# Shaping a nanobody around a phenylalanine of FliG

A phenylalanine on a helix of FliG, the flagellar motor switch protein of Spirochaeta thermophila, offers its ring to all three binding loops of the starting nanobody. The site also includes a tyrosine-bearing helix and a neighboring stretch of loop. Every structure here is computed, and every verdict on binding is a prediction drawn from the modeled interface, with nothing measured.

Target sequence: MKARIPHERILKEARRLDPVSLHNILMRTPDAEIAIPLLFMGEAEQRFLLSVLSEEKAARIRALMGRLQRVKIPYEMYSEVVKNLLIRLQGGRPPDVGTYYRPGIPRG

Starting nanobody: QVQLQESGGGLVQAGGSLRLSCAASGHTFRLLQMGWFRQAPGKEREFVGAINWNSGSASYADSVKDRFTISRDNAKNTVYLEMNNLKPEDTAVYYCAAARAFRVRASDESDYDYWGQGTQVTVSS

Computed backbone of the complex, before any changes:
């Protein structure tokens, strides 16, 4: 099974949820696990997801996205982070993604 | 293993337009980024633009901004370079490149894992 456009699945799941549920899920999600998928979305989609968060968390994620501009993100990292975010949006609990972070990428 | 094949090059008069295609085949599902580079006679190969394979967002070198557009067709695993208002200085061999990693400013050749053989674009005055 090809996982070609997984960010569109994130957006589909996010739009399915009521605003309170989406807010609660994303506020519990580590900053980097939101920031990395956002790098693969358009501006309107980024604005949508960031608007769901508190001002403080949204600001941290924007700053992290800026620092990530210098980082090469391999497919395996992208794929696992997106999969885990999908699990969260579907009501699940993904494994801790700390083992996929390497020196130079802040955890959150 | 990914193979890239450019097509669409040719001779065009200044002010004209041309569309290049880059078809990707093989294990393409891990590609996150595609890029276009060009090499004019006697010059180093230079960045033209790049596209995020997933989002479709593109970025461009200043010299081609507003004249060139990169787009993709996911169903055909193909990226396009639409070149408008062509100038003699756009004459070059154009290369398509692809990467299994993403970098927001992927303008360096070392950011790319796979390369096509190039297609010649010649803009006459």
């Amino acid at each position: 099974m090809k996982a070609r456009i997984p960010h569109e699945r994130i957006l589909k799941e996010a739009r399915r949820l009521d605003p309170v549920s989406l807010h609660n899920i994303l506020m519990r999600t580590p900053d980097a696990e939101i920031a990395i998928p956002l790098l693969f979305m358009g501006e309107a989609e980024q604005r949508f997801l960031l608007s769901v968060l508190s001002e403080e968390k949204a600001a941290r994620i924007r700053a992290l996205m800026g620092r990530l501009q210098r980082v090469k993100i391999p497919y395996e990292m992208y794929s696992e982070v997106v999969k885990n975010l999908l699990i969260r949006l579907q009501g699940g609990r993904p494994p801790d993604v700390g083992t996929y972070y390497r020196p130079g990428i802040p955890r959150g | 293993q990914v193979q890239l094949q450019e097509s669409g090059g040719g001779l065009v008069q200044a002010g004209g337009s041309l569309r290049l295609s880059c078809a990707a085949s093989g294990h393409t599902f891990r590609l996150l980024q595609m890029g276009w580079f060009r090499q004019a006679p006697g010059k180093e190969r230079e960045f033209v633009g790049a596209i995020n394979w997933n989002s479709g967002s593109a970025s461009y070198a200043d010299s081609v901004k507003d004249r060139f557009t990169i787009s993709r067709d996911n169903a055909k695993n193909t990226v396009y370079l639409e070149m408008n208002n062509l100038k003699p200085e756009d004459t070059a061999v154009y290369y398509c490149a692809a990467a299994r990693a993403f970098r927001v400013r992927a303008s360096d050749e070392s950011d790319y894992d796979y390369w096509g053989q190039g297609t010649q674009v010649t803009v006459s005055s």

Residues are numbered sequentially along each chain, without an antibody numbering scheme. At the outset, the target's Phe40 is met by the nanobody's Leu32 in CDR1, Asn54 and Ser55 in CDR2, and Phe102 in CDR3. CDR3 also runs beside target residues 69 to 75, making backbone hydrogen bonds with Ile73 and Tyr75. All substitutions are in the nanobody, and each mutant is built from and compared with the best design so far.

## Leu32Tyr/Ala101Gly/Arg103Tyr

This mutant is far less likely to bind, by the model, which finds no reliable pose for it. Leu32 normally sits against the target's Phe40, Tyr75 and Tyr78, while Ala101 touches Lys72 and Arg103 hydrogen-bonds to the backbone of Arg70. Tyrosine could crowd the aromatic cluster and glycine could loosen CDR3, but the three effects cannot be separated.

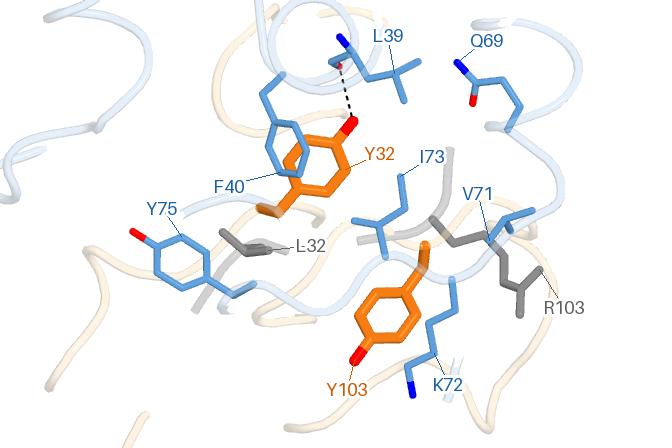
Leu32Tyr and Arg103Tyr near target Phe40, Lys72 and Tyr75, with old side chains in gray, new ones in orange and target residues in blue. The close-ups each come from a single predicted structure, whose polar contacts are dashed; the text goes by what most predictions agree on, which may be fewer bonds.

## Phe102Thr/Val104Asn/Ser110Phe

The calculation strongly disfavors these CDR3 substitutions and cannot place the nanobody with confidence. Before the change, Phe102 packs against the target's Phe40, Val104 rests on Gln69, and Ser110 only grazes Lys72. Making two nonpolar contact residues polar is a plausible cost, though the new ring at 110 may share the blame.

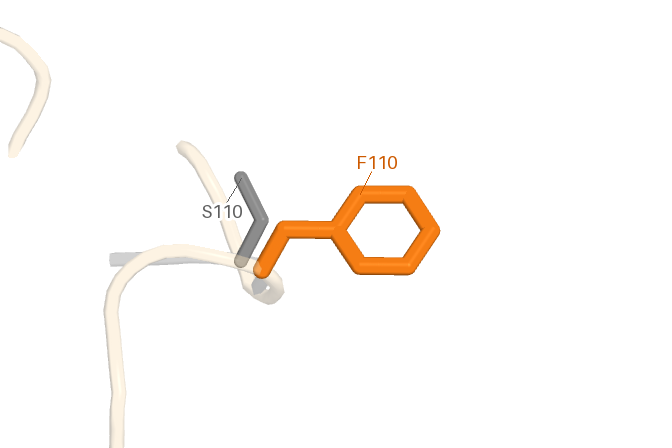
Ser110Phe, with the mutant laid onto the earlier design's pose and no target residue close enough to draw.

## Asn54Leu

Asn54Leu is predicted to bind more tightly and becomes the best design so far. The CDR2 asparagine touches the target's Phe40 and hydrogen-bonds to Tyr78. Leucine gives up that bond and packs against both rings, while the nanobody's Arg103 gains contact with Lys72. A hydrogen bond partly just replaces one made with water, so covering aromatic surface may be worth more here.

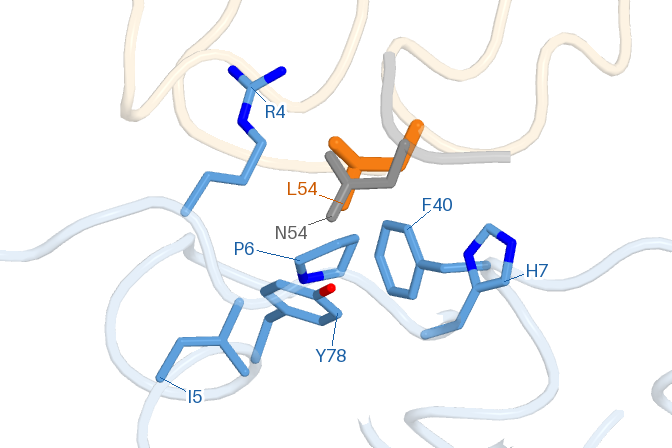
Asn54Leu beside target His7, Phe40 and Tyr78.

## Leu32Met/Asn52Tyr

This pair is expected to hurt badly, and no dependable complex emerges. Asn52 in CDR2 ordinarily touches the target's Phe40 and hydrogen-bonds to the backbone of Leu39, a reach that the much longer tyrosine is unlikely to reproduce. Methionine also puts a more flexible chain in Leu32's place among the target's rings. Either could be responsible.

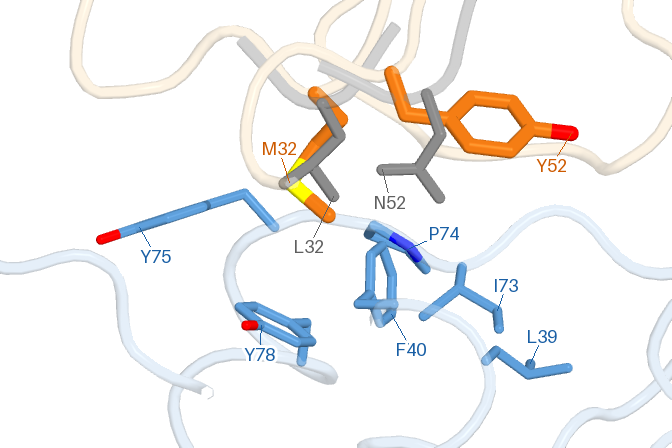
Leu32Met and Asn52Tyr with target Leu39, Phe40, Tyr75 and Tyr78.

## Ser55Thr

With Ser55Thr, the nanobody is predicted to bind more weakly. Serine lies against the target's Phe40 and Met41, whereas threonine contacts His7 instead. The nanobody's Asn52 loses its bond to the Leu39 backbone, and a new backbone hydrogen bond between its Ser110 and target Lys72 does not make up the difference. The extra methyl group seems enough to nudge CDR2 out of a close fit.

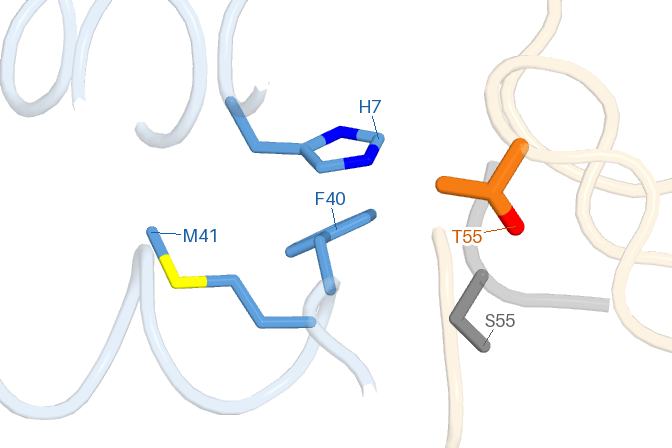
Ser55Thr among target His7, Phe40 and Met41.

## Leu54Phe

Leu54Phe is strongly disfavored by the calculation, leaving the binding pose unresolved. Leucine's packing against the target's Phe40 and Tyr78 might seem to invite another aromatic ring. The likely limit is shape: a broad, rigid ring may not fit where a compact aliphatic group does.

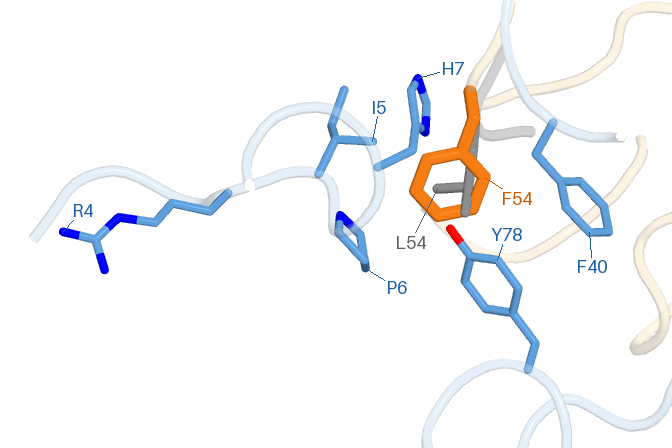
Leu54Phe beside target Ile5, His7, Phe40 and Tyr78.

## Ser55Trp/Arg103Trp

By the model, the double tryptophan mutant is much less likely to bind, and it has no trustworthy pose. Ser55's place against the target's Phe40 and Met41 already looks too tight for threonine. Arg103, which bonds to the Arg70 backbone and packs on Lys72, also trades a flexible chain for a bulky ring, so the loss cannot be assigned to one site.

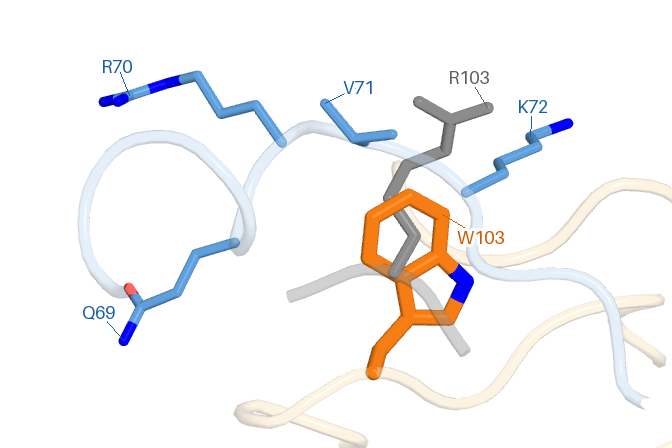
Arg103Trp next to target Gln69, Arg70, Val71 and Lys72.

## Phe102Ile

Phe102Ile alone is expected to hurt severely, with no convincing docked arrangement. Phe102 combines ring packing on the target's Phe40 with a backbone hydrogen bond to Ile73. Isoleucine keeps the backbone groups and the hydrophobicity, which suggests that the ring's reach and flat face are what hold this part of CDR3 in place.

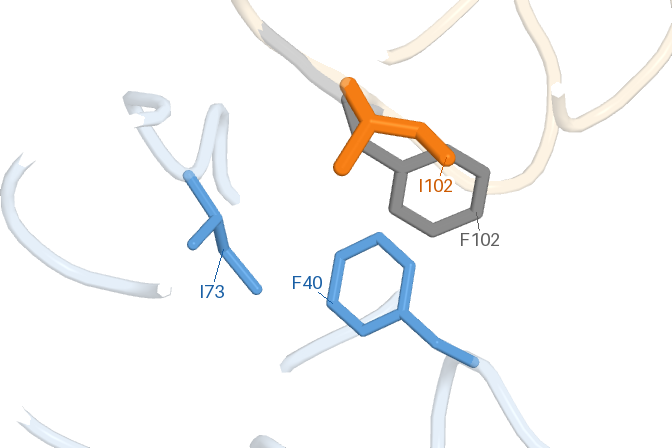
Phe102Ile with target Phe40 and Ile73.

## Arg103Pro

The prediction for Arg103Pro is much weaker binding, without a settled pose. Proline has no long side chain to reach the target's Arg70 backbone or lie along Lys72. It also restricts the backbone immediately after the nanobody's Phe102, and could disturb that residue's pairing with target Ile73.

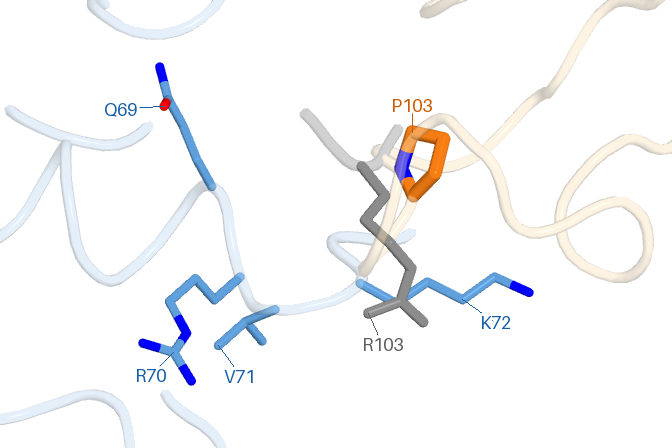
Arg103Pro alongside target residues Gln69 to Lys72.

## Ala101Leu/Arg103Tyr

The calculation heavily disfavors this combination and yields no credible interface. Ala101 and Arg103 flank Phe102, and both touch the target's Lys72. A larger group at 101 and a stiff ring at 103 may keep CDR3 from approaching the target loop, although this mutant cannot show which matters more.

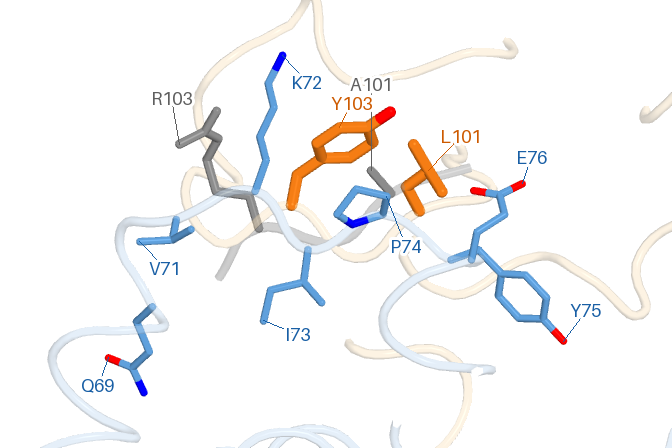
Ala101Leu and Arg103Tyr along target Gln69 and Val71 to Glu76.

## Leu31Phe/Phe102Met

Binding is far less likely for this mutant, by the model, and its placement is uncertain. Leu31 in CDR1 has no steady target contact, whereas Phe102 meets Phe40 and Ile73. Given the isoleucine result, loss of the ring at 102 is the natural suspect, but an indirect effect of Phe31 remains possible.

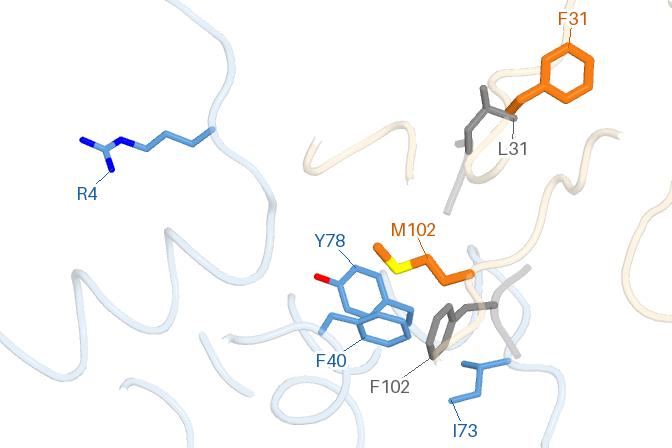
Leu31Phe and Phe102Met with target Arg4, Phe40, Ile73 and Tyr78.

## Arg30Ile

Arg30Ile is expected to hurt. In the best design so far, this CDR1 arginine packs on the target's Tyr75 and forms a salt bridge with Glu76. The mutant adopts a different pose, with isoleucine against Leu64 and Leu68. Because the whole nanobody moves, the result says little about the worth of the salt bridge itself.

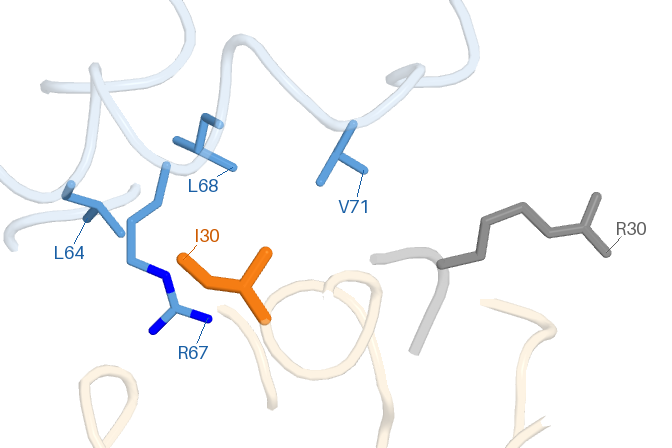
Arg30Ile near target Leu64, Arg67, Leu68 and Val71, with the old binder laid onto the new pose.

## Arg100Lys/Val104Phe

This pair is favored by the calculation, and both substitutions are carried forward alongside Leu54. Lys100 preserves the hydrogen bond to the target's Tyr75, as befits a bond between backbones. Phe104 packs on Gln69 as valine does, perhaps covering more surface, while the nanobody's Arg103 loses its bond to the Arg70 backbone. The contacts do not clearly explain the gain, and neither substitution is tested alone.

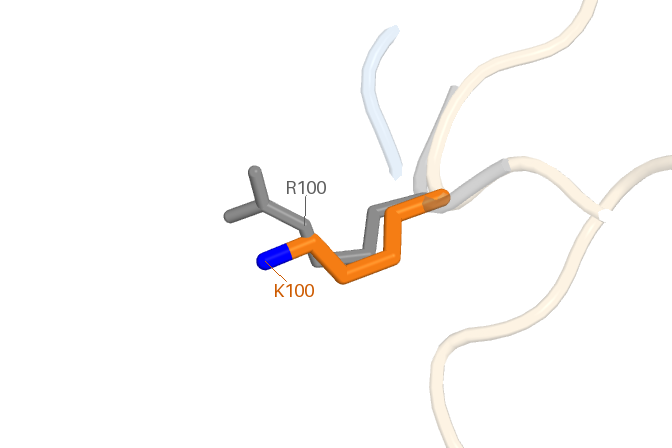
Arg100Lys, with no target residue near enough to be drawn.

## Arg103Lys

Arg103Lys is predicted to bind about as well as its parent, so arginine stays. Arginine packs on the target's Lys72, while lysine only brushes Val71 and Lys72. That packing appears to add little, and another long, flexible, positively charged residue serves equally well.

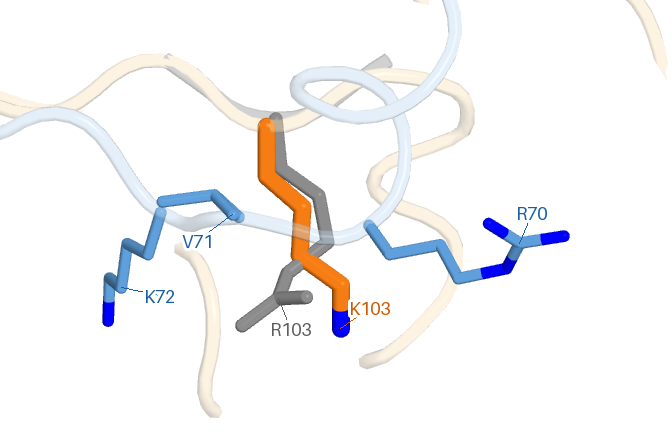
Arg103Lys beside target Arg70, Val71 and Lys72.

## Leu32Ile

The Leu32Ile mutant is predicted to bind far more weakly. Isoleucine still touches the target's Phe40, Tyr75 and Tyr78, but in CDR2, Asn52 loses its bond to the Leu39 backbone and Ser55 leaves Met41. Moving the branch closer to the backbone may change how the nanobody seats on the rings, with the cost appearing in the neighboring loop.

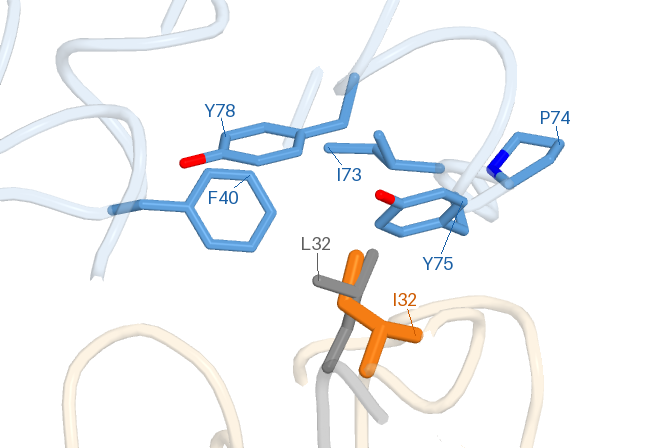
Leu32Ile against target Phe40, Tyr75 and Tyr78.

## Leu54Asn

Returning to asparagine is disfavored by the calculation. It keeps contact with the target's Phe40 and restores the hydrogen bond to Tyr78 in place of leucine's packing. The preference for a nonpolar residue here thus holds with the altered CDR3 as well.

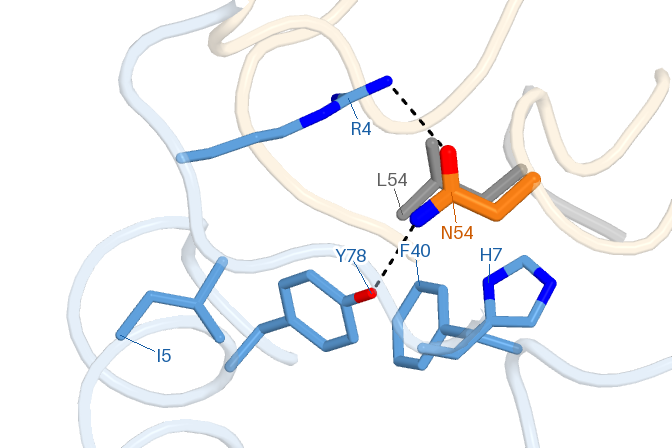
Leu54Asn near target His7, Phe40 and Tyr78.

## Ala101Leu

On its own, Ala101Leu is expected to hurt greatly, and the model settles on no pose. Alanine touches the target's Lys72 and lies between the nanobody residues that bond to the backbones of Tyr75 and Ile73. Such close pairing probably leaves little room for leucine, which could also account for the earlier Ala101Leu/Arg103Tyr result.

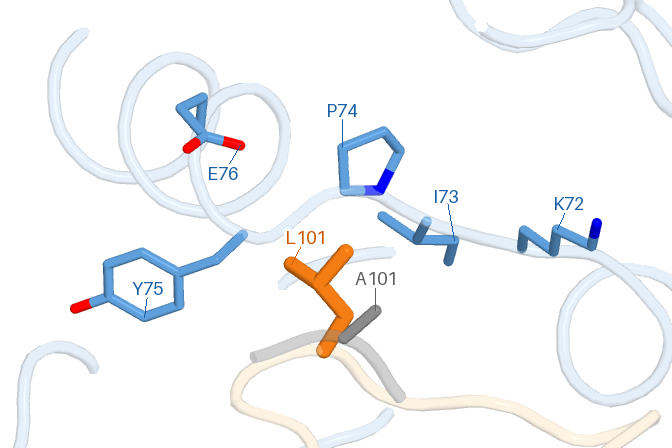
Ala101Leu along target residues Lys72 to Glu76.

## Phe29Tyr/Phe102Leu/Arg103Pro

The model rates this mutant much less likely to bind and offers no firm placement. Phe29 in CDR1 scarcely reaches the target's Tyr75, while Phe102 meets Phe40 and Ile73, and Arg103 meets Lys72. Proline at 103 is already heavily disfavored alone, so little can be concluded about the other two substitutions.

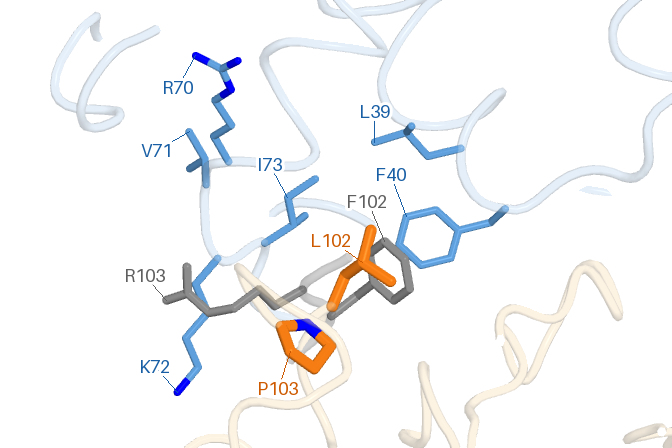
Phe102Leu and Arg103Pro with target Leu39, Phe40 and Arg70 to Ile73.

## Arg30Val/Leu54Ile/Arg105Asp

Together these substitutions are expected to help, and all three are kept. Val30 stays on the target's Tyr75 without the Glu76 salt bridge, and Ile54 stays on Phe40 but no longer packs on Tyr78. Position 105 in CDR3 makes no steady contact as either residue.

The contacts alone do not explain the gain, and no single substitution can claim it. One possibility is that a less positive nanobody better suits the target's nearby Arg70 and Lys72. The salt bridge is evidently dispensable in this combination, although why valine stays on Tyr75 when isoleucine at 30 does not is unclear.

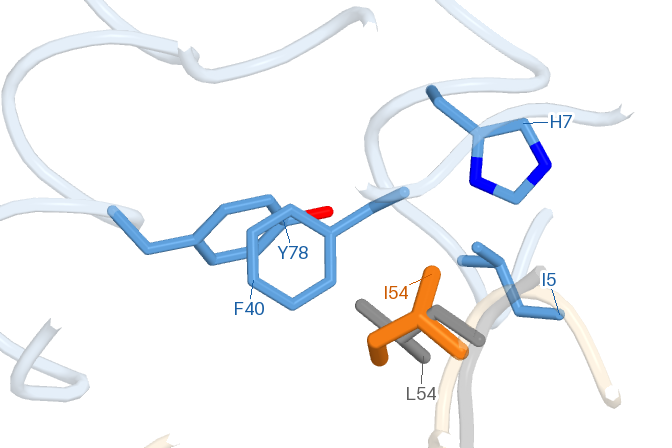
Leu54Ile beside target Ile5, His7, Phe40 and Tyr78.

## The resulting design

The best design overall is Arg30Val/Asn54Ile/Arg100Lys/Val104Phe/Arg105Asp relative to the start. It is predicted to bind far more tightly than the starting nanobody, with a confidently modeled interface.

Final sequence: QVQLQESGGGLVQAGGSLRLSCAASGHTFVLLQMGWFRQAPGKEREFVGAINWISGSASYADSVKDRFTISRDNAKNTVYLEMNNLKPEDTAVYYCAAAKAFRFDASDESDYDYWGQGTQVTVSS

In this complex, the nanobody's Phe104 reaches the target's Leu39 as well as Gln69, and its unchanged Asp111 forms a salt bridge with Lys72.

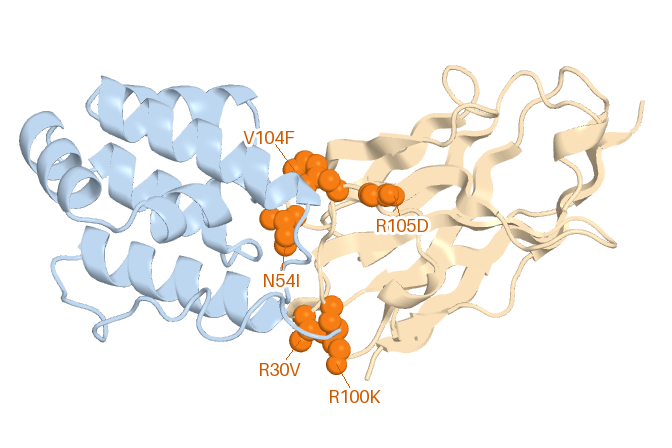
The whole final complex, with the target in pale blue, the nanobody in pale orange and side chains that differ from the start as orange spheres.

## What this target wants from a binder

The predictions favor a close fit around the target's Phe40, Tyr75 and Tyr78. On the nanobody, that means leucine at 32, phenylalanine at 102, and a medium-sized aliphatic residue at 54, either leucine or, in the final combination, isoleucine. Serine is preferred at 55, and Asn52 is worth retaining, although its only replacement comes paired with another change.

Along the target loop, the predictions favor keeping the backbone bonds from nanobody positions 100 and 102 to Tyr75 and Ile73, with a small alanine between them. Position 103 accepts arginine or lysine. Val30, Lys100, Phe104 and Asp105 are supported only as parts of combinations.

The calculations argue against extra bulk at 55 or 101, phenylalanine at 54, proline at 103, and loss of the ring at 102. Every mutant with an aromatic residue at 103 also fares poorly, though always alongside other substitutions. Around Phe40, hydrophobicity alone appears insufficient: even exchanging Leu32 for its isomer carries a large predicted cost.